Editing a nanobody against a Blautia YCII-related protein

The target is a YCII-related domain-containing protein from Blautia: MKYVLIFSDGESIEAETCETRKEAHEKMVKSYEKYYPEDQNETWADMSYLGEESALLYLNGDGTCCWSIYAV

The binder starts as this nanobody: QVQLQESGGGLVQAGGSLRLSCAASAALSDNYFYGWYRQAPGKERAAAAAADHNGETRAADSVKGRFTISRDNAKNTVYLQMNSLKPEDTAVYYCAAFDFFSASFSYWGQGTQVTVSS

The site lies mostly on the target's strands, where hydrophobic Ile6, Ile13, Leu56 and Cys66 mix with Ser8, Ser54, Tyr58, Thr64, Trp67, Ser68 and Tyr70. Target loops add Trp44, Tyr49 and Glu53, and a helix supplies Asp46 and Met47. Numbering runs sequentially along each chain, without an antibody scheme, and the nanobody's binding loops are called CDR1, CDR2 and CDR3.

Every structure and outcome here is computed, with no experiment behind it. A script picks the edits, and each mutant is compared with the baseline, the best design so far.

What happens to predicted affinity with R58V, which replaces a CDR2 arginine resting against the target's Tyr49? It falls, and the nanobody can no longer be placed reliably. Valine is short, branched and nonpolar, so it may be a poor substitute for a side chain that can lie along the ring and offer hydrogen bonds.

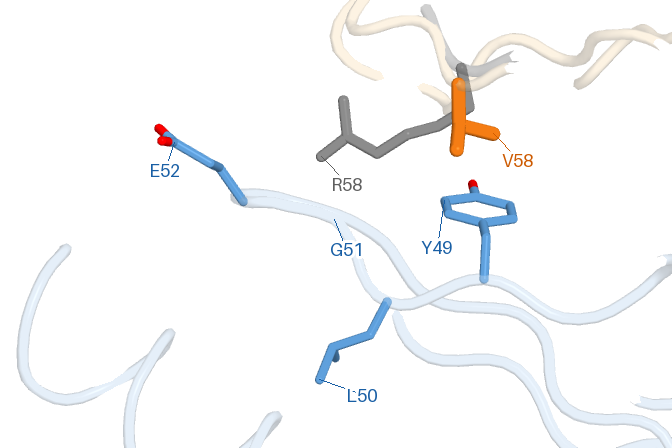
R58V overlaid on the baseline pose, with the old side chain gray, the new one orange, and target Tyr49 through Glu52 blue. The close-ups each come from a single predicted structure, whose polar contacts are dashed; the text counts only contacts that most of the models share.

What's the verdict on R58N, which puts asparagine in place of that same arginine beside the target's Tyr49? Neutral: predicted binding is about the same, and the baseline stays. Asn58 keeps the tyrosine contact, touches target Gly51, and hydrogen bonds to target Ser54 and the Glu52 backbone. The nanobody also shifts, bringing its framework against target Asp46. This looks like one workable arrangement traded for another.

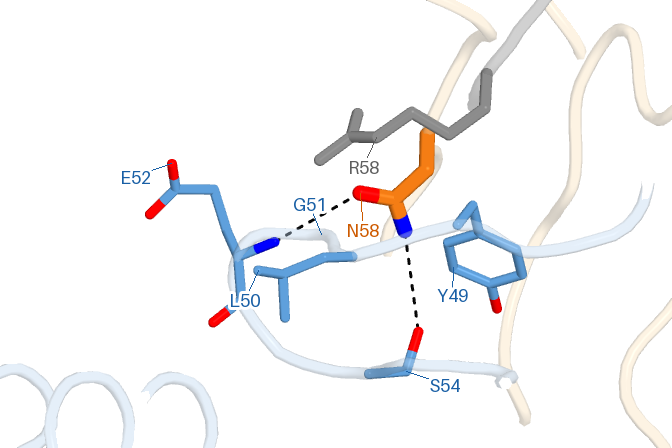
R58N with target Tyr49, Gly51, Glu52 and Ser54.

How does F105M alter recognition, given that this CDR3 phenylalanine only grazes the target's Tyr58? Predicted recognition worsens, and no dependable binding position emerges. So light a contact doesn't explain the loss, though the ring may support the loop in a way flexible methionine cannot.

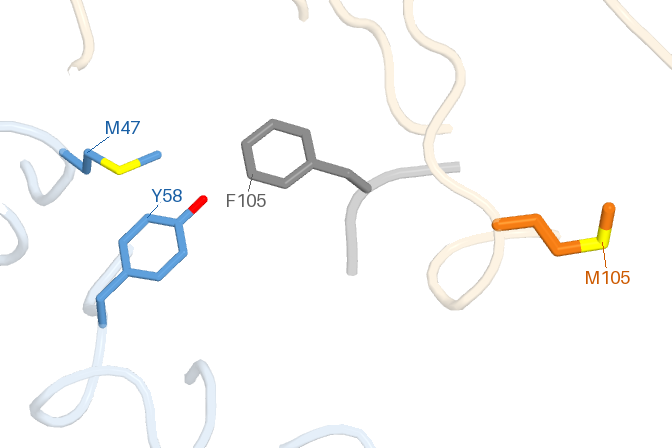
F105M overlaid on the baseline pose, near target Met47 and Tyr58.

Would the binder hold on more firmly with F33W and R58E, which change CDR1 and CDR2 residues that both lean on the target's Tyr49? No, it is predicted to hold less firmly, and its placement becomes uncertain. Tryptophan may crowd the tyrosine, or glutamate may be repelled by the target's nearby Glu52. The two effects can't be separated here.

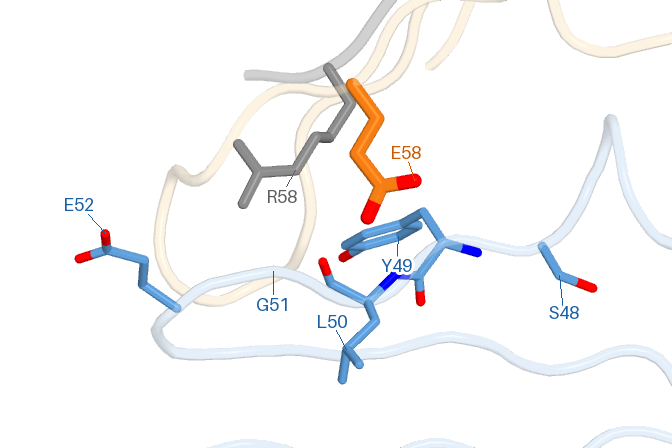
R58E overlaid on the baseline pose, beside target Ser48 through Glu52.

Is the interaction likely to be reinforced by F100V and F101V? In CDR3, Phe100 sits against the target's Ser54, Cys66 and Ser68, while the backbone of Phe101 hydrogen bonds to target Ser8. No, it is likely undermined, and the prediction finds no convincing complex. Valines are still hydrophobic, but probably cover too little of the strands to replace both rings.

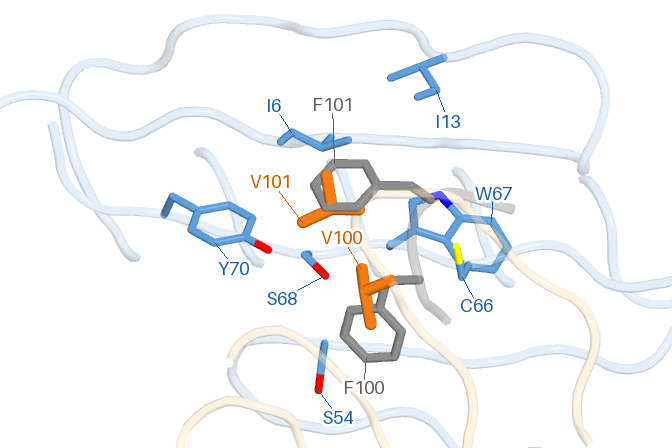
F100V and F101V with target Ile6, Ile13, Cys66 and Tyr70.

How does predicted affinity respond to F33E, which swaps the CDR1 ring lying against the target's Tyr49 for an acid? It rises sharply, and this mutant becomes the baseline. Glu33 hydrogen bonds to that tyrosine, while the binder's Phe100 gains contact with target Trp67 and its Phe101 with target Tyr70. A carboxylate is a natural partner for a tyrosine hydroxyl, and the swap may also let CDR3 settle closer.

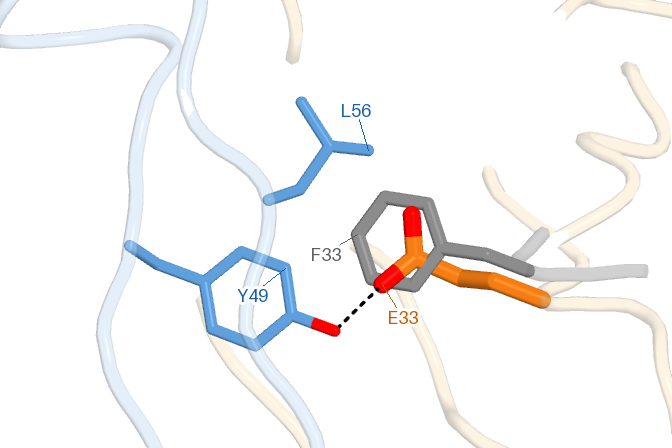
F33E with target Tyr49 and Leu56.

What's the verdict on F101L with A103Y, both in CDR3? Phe101 now covers the target's Ile6, Ile13 and Tyr70 and keeps its backbone bond to Ser8, while Ala103 tucks against target Ser8 and Asp9. Very unfavourable: predicted binding is much weaker, with no settled orientation. Leucine may underfill the hydrophobic patch, or tyrosine may overfill the alanine's space, or both.

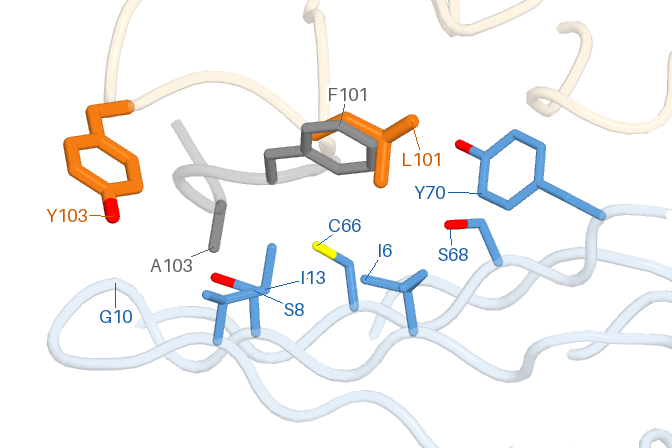
F101L and A103Y overlaid on the baseline pose, near target Ile6, Ser8, Ile13 and Tyr70.

How is recognition affected by D30E, at a CDR1 aspartate whose backbone hydrogen bonds to the target's Tyr70? Modelled recognition worsens greatly. Glu30 finds no lasting partner, and the binder's Phe101 loses touch with target Ile13. The charge is unchanged, so perhaps the extra length disturbs CDR1 and, through it, the seating of CDR3.

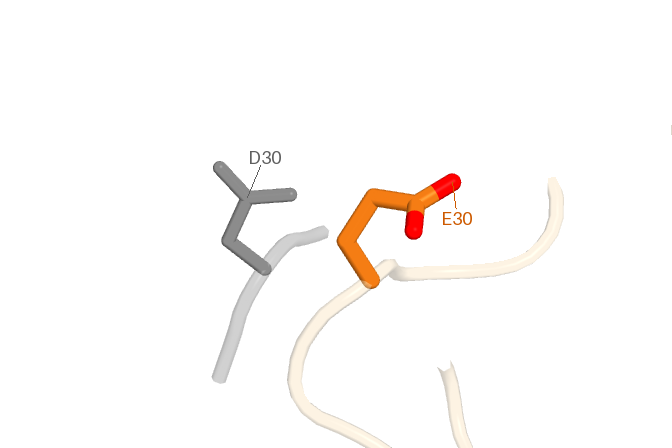
D30E, with no target residue near enough to draw.

Would N54P and F100V give a firmer hold? Asn54 in CDR2 hydrogen bonds to the target's Glu53, and Phe100 in CDR3 lies across target Ser54, Cys66, Trp67 and Ser68. No, the predicted hold is far weaker, and the complex is poorly defined. Proline lacks asparagine's bonding amide and constrains the loop, while valine has less reach than a ring. F100V has now been part of two weaker mutants, though in neither is it alone.

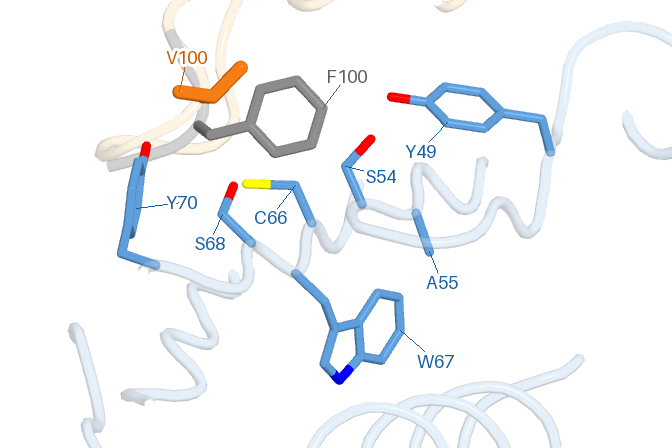
F100V with target Ser54, Cys66, Trp67 and Ser68.

Is S102Y likely to reinforce the interaction, at a CDR3 serine that just brushes the target's Ser8 and Gly10? No, it is expected to undermine it badly. Tyrosine makes the same faint contacts, while the binder's Asp52 stops nestling against target Ser54 and its His53 loses a hydrogen bond to the target's Ile69 backbone. The added bulk seems to gain nothing locally and to unsettle CDR2.

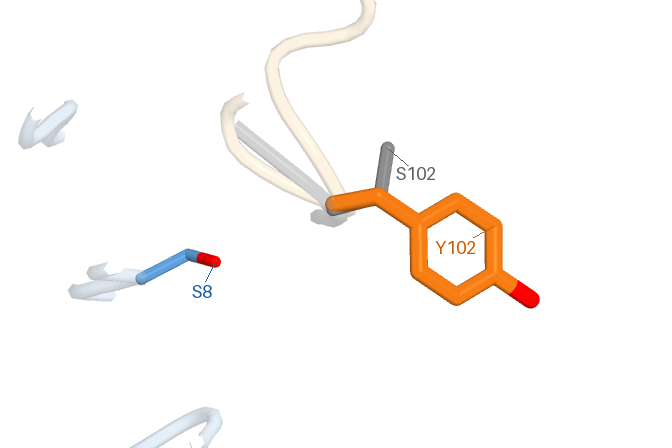
S102Y beside target Ser8.

Where does predicted affinity go with R58H? In this baseline, the binder's Arg58 touches target Tyr49 and hydrogen bonds to the backbone of target Met47. Predicted affinity rises, and R58H joins F33E in the baseline. Histidine keeps only the tyrosine contact, and the binder's Asp30 loses its bond to target Tyr70. A compact polar ring may suit the spot, but the contacts alone don't explain the gain.

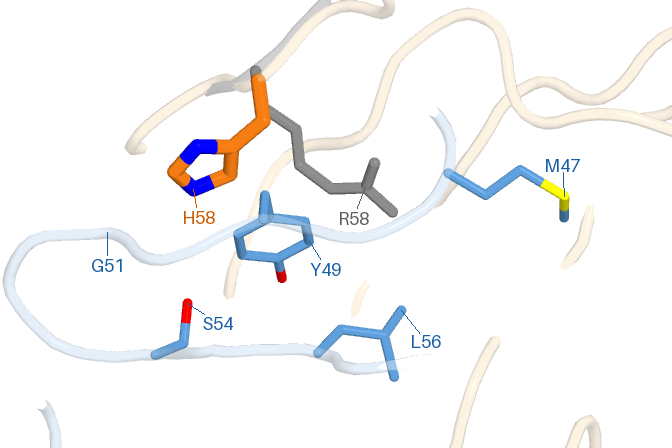
R58H with target Met47, Tyr49, Ser54 and Leu56.

What's the verdict on F105Q, which puts an amide where the CDR3 ring skims the target's Tyr58? Strongly unfavourable, with far weaker predicted binding and no trustworthy placement. Methionine and glutamine have both fallen short here, which suggests that the ring matters, possibly to the shape of the loop.

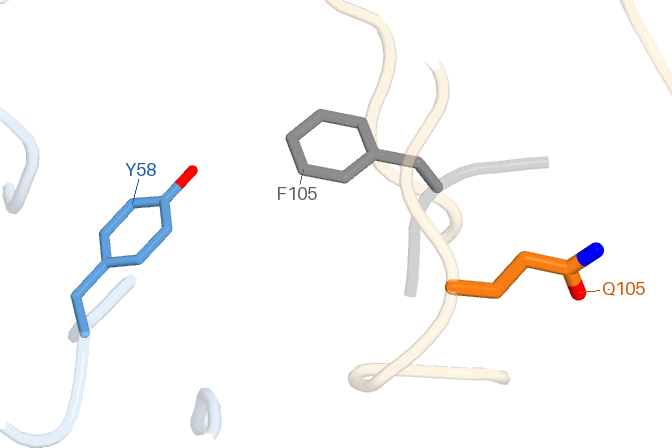
F105Q beside target Tyr58.

How do H53L and H58R, both in CDR2, alter recognition? His53 contacts the target's Glu53 and Tyr70 and hydrogen bonds to its Ile69 backbone, while His58 rests on target Tyr49. Predicted recognition improves, and both edits enter the baseline. Leu53 settles against target Ser54, and the restored Arg58 lies along target Met47 and Tyr49, regaining its bond to the Met47 backbone. Framework residues Tyr37, Arg45 and Ala47 now engage target Trp44, although the binder's Glu33 and Asp52 lose their hydrogen bonds to target Tyr49 and Ser54.

Since H58R undoes the previous change, this mutant differs from the earlier F33E baseline only by H53L. That points to leucine as the useful edit, perhaps because it lets the nanobody sit with its framework against the target.

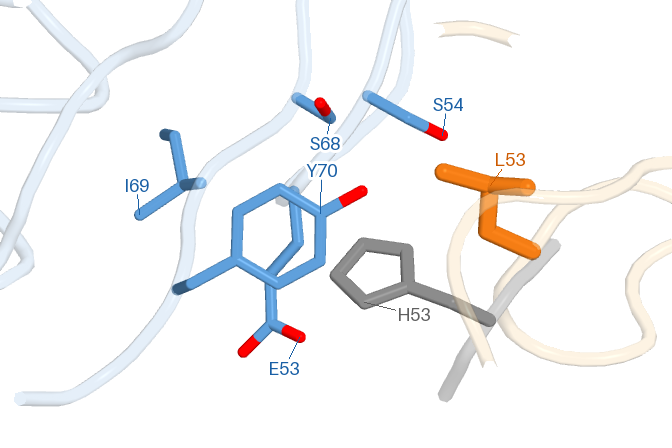
H53L with target Glu53, Ser54, Ile69 and Tyr70.

Would the nanobody grip more firmly with A50S and F98V? Ala50 in CDR2 hardly reaches the target's Met47, whereas Phe98 in CDR3 spans target Leu56, Thr64 and Cys66. No, the modelled grip is much looser. Ser50 makes only glancing contacts, and Val98 misses the cysteine. New contacts form elsewhere, but the binder's Arg45, Leu53 and Asn54 all lose interactions. The missing ring is a plausible cause, though this pair can't establish that.

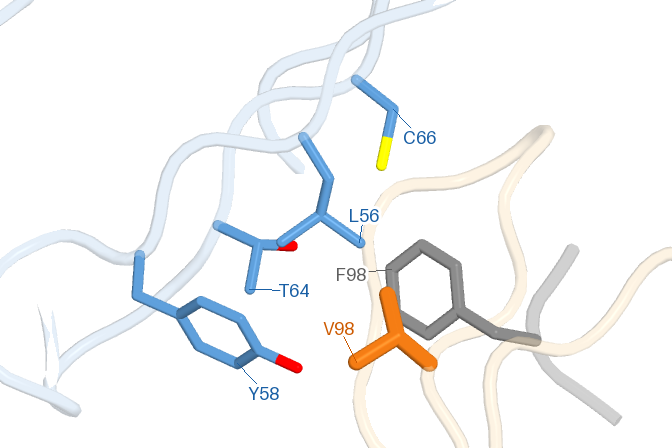
F98V with target Leu56, Tyr58, Thr64 and Cys66.

What does D52Y do to predicted affinity, at a CDR2 aspartate now lying against the target's Tyr49? It falls steeply. Tyr52 keeps that contact and bonds to the target's Met47 backbone, and other hydrogen bonds appear too. Yet the binder's Arg45, Leu53 and Asn54 lose their links to target Trp44, Ser54 and Glu53, respectively. The larger side chain probably wins its local bond at the expense of the wider fit.

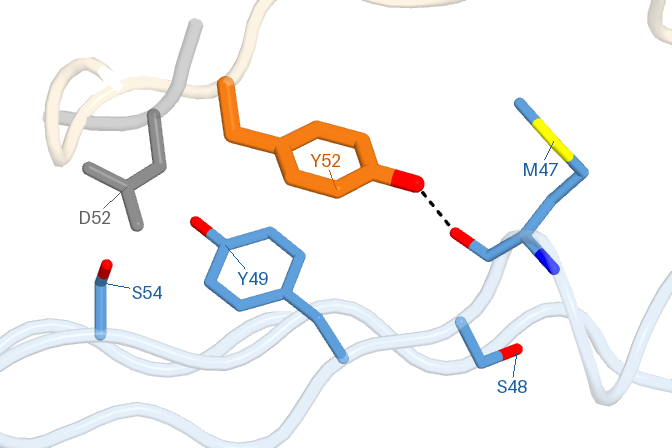
D52Y with target Met47, Ser48, Tyr49 and Ser54.

What's the verdict on F98L alone, at the CDR3 ring bridging the target's Leu56, Thr64 and Cys66? Heavily unfavourable: computed binding is far weaker. Leu98 reaches only Leu56, and despite some new contacts elsewhere, the framework lets go of target Trp44. Being hydrophobic is apparently not enough here, and the position seems to need the breadth of phenylalanine.

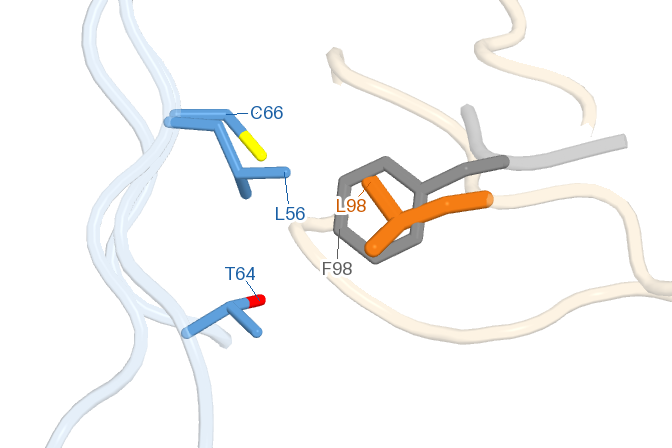
F98L with target Leu56, Thr64 and Cys66.

How does recognition change with F100E, where the CDR3 phenylalanine nestles among the target's Tyr49, Leu56, Cys66 and Trp67? It is predicted to worsen drastically, leaving no clear binding mode. Glutamate would have to shed water to enter this largely nonpolar patch, probably with no positive charge to compensate.

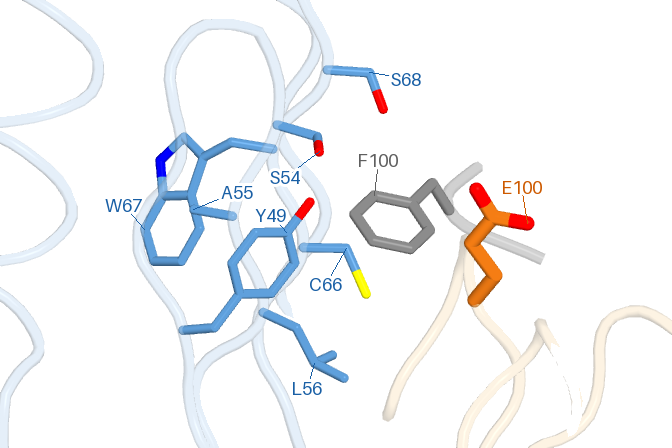
F100E with target Tyr49, Leu56, Cys66 and Trp67.

Are N31F and A59P likely to reinforce the interaction? Asn31 in CDR1 has marginal contact with the target's Tyr70, as does Ala59 in CDR2 with target Asp46 and Met47. No, the prediction has it severely undermined. Neither new residue stays in contact, and the nanobody shifts, bringing its Tyr32 onto the target's strands while its framework leaves target Trp44. Either edit could be reshaping a loop.

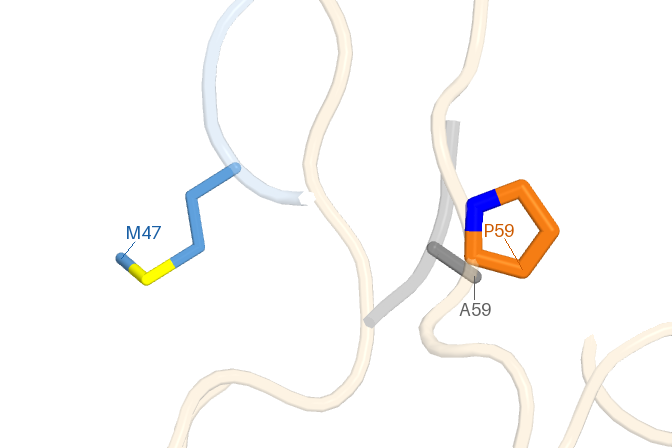
A59P beside target Met47.

How does predicted affinity change with A103T, at the CDR3 alanine tucked against the target's Ser8 and Asp9? It drops a long way, and no reliable complex forms. Threonine adds only modest bulk, so the likely reading is that there is very little room. The earlier mutant carrying tyrosine here fits that idea.

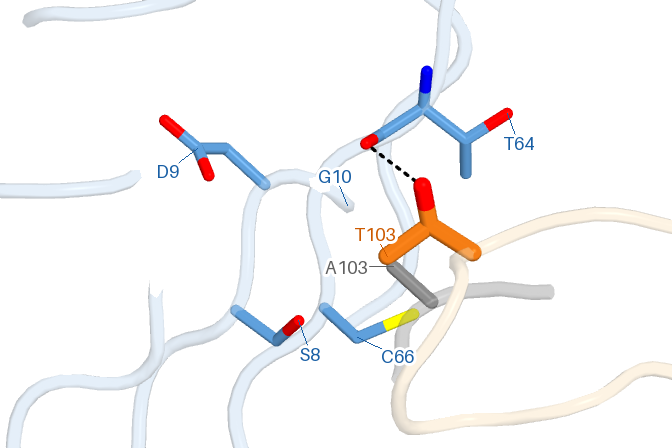
A103T with target Ser8, Asp9, Gly10 and Thr64.

The best design overall carries F33E and H53L, with position 58 back at its original arginine. Its predicted binding is far better than that of the starting nanobody, and its interface is modelled with confidence.

Its sequence is: QVQLQESGGGLVQAGGSLRLSCAASAALSDNYEYGWYRQAPGKERAAAAAADLNGETRAADSVKGRFTISRDNAKNTVYLQMNSLKPEDTAVYYCAAFDFFSASFSYWGQGTQVTVSS

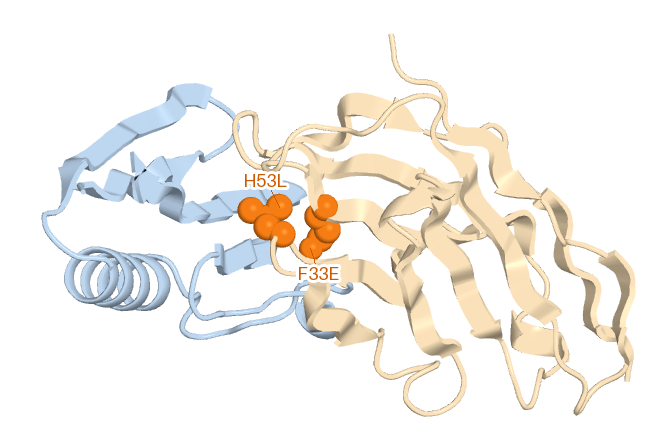
The final complex, with the target pale blue, the binder pale orange, and side chains that differ from the start as orange spheres.

For this target, the predictions favour an aromatic CDR3 spread over the strands. The binder's Phe98 covers target Leu56, Thor64 and Cys66, its Phe100 meets target Tyr49, Leu56, Cys66 and Trp67, and its Phe101 covers target Ile6, Ile13 and Tyr70 while bonding through its backbone to Ser8. The binder's Phe105 ends up against target Trp44. Single edits support keeping the rings at 98, 100 and 105, whereas the case for 101 rests on paired edits.

Around that core, the predictions favour glutamate at binder position 33, even though its hydrogen bond doesn't survive into the final model, and leucine at 53. Position 58 accepts arginine, histidine or asparagine, all polar side chains that can lie against target Tyr49. The best design also links its Asn54 to target Glu53 and rests its framework on target Trp44, Asp46 and Met47.

The predictions argue against shrinking the CDR3 rings, putting an acid at binder position 100 or valine at 58, and adding bulk at 30, 52, 102 or 103. Extra hydrogen bonds are a poor guide on their own, since several mutants gain them and still lose predicted affinity as the surrounding fit changes.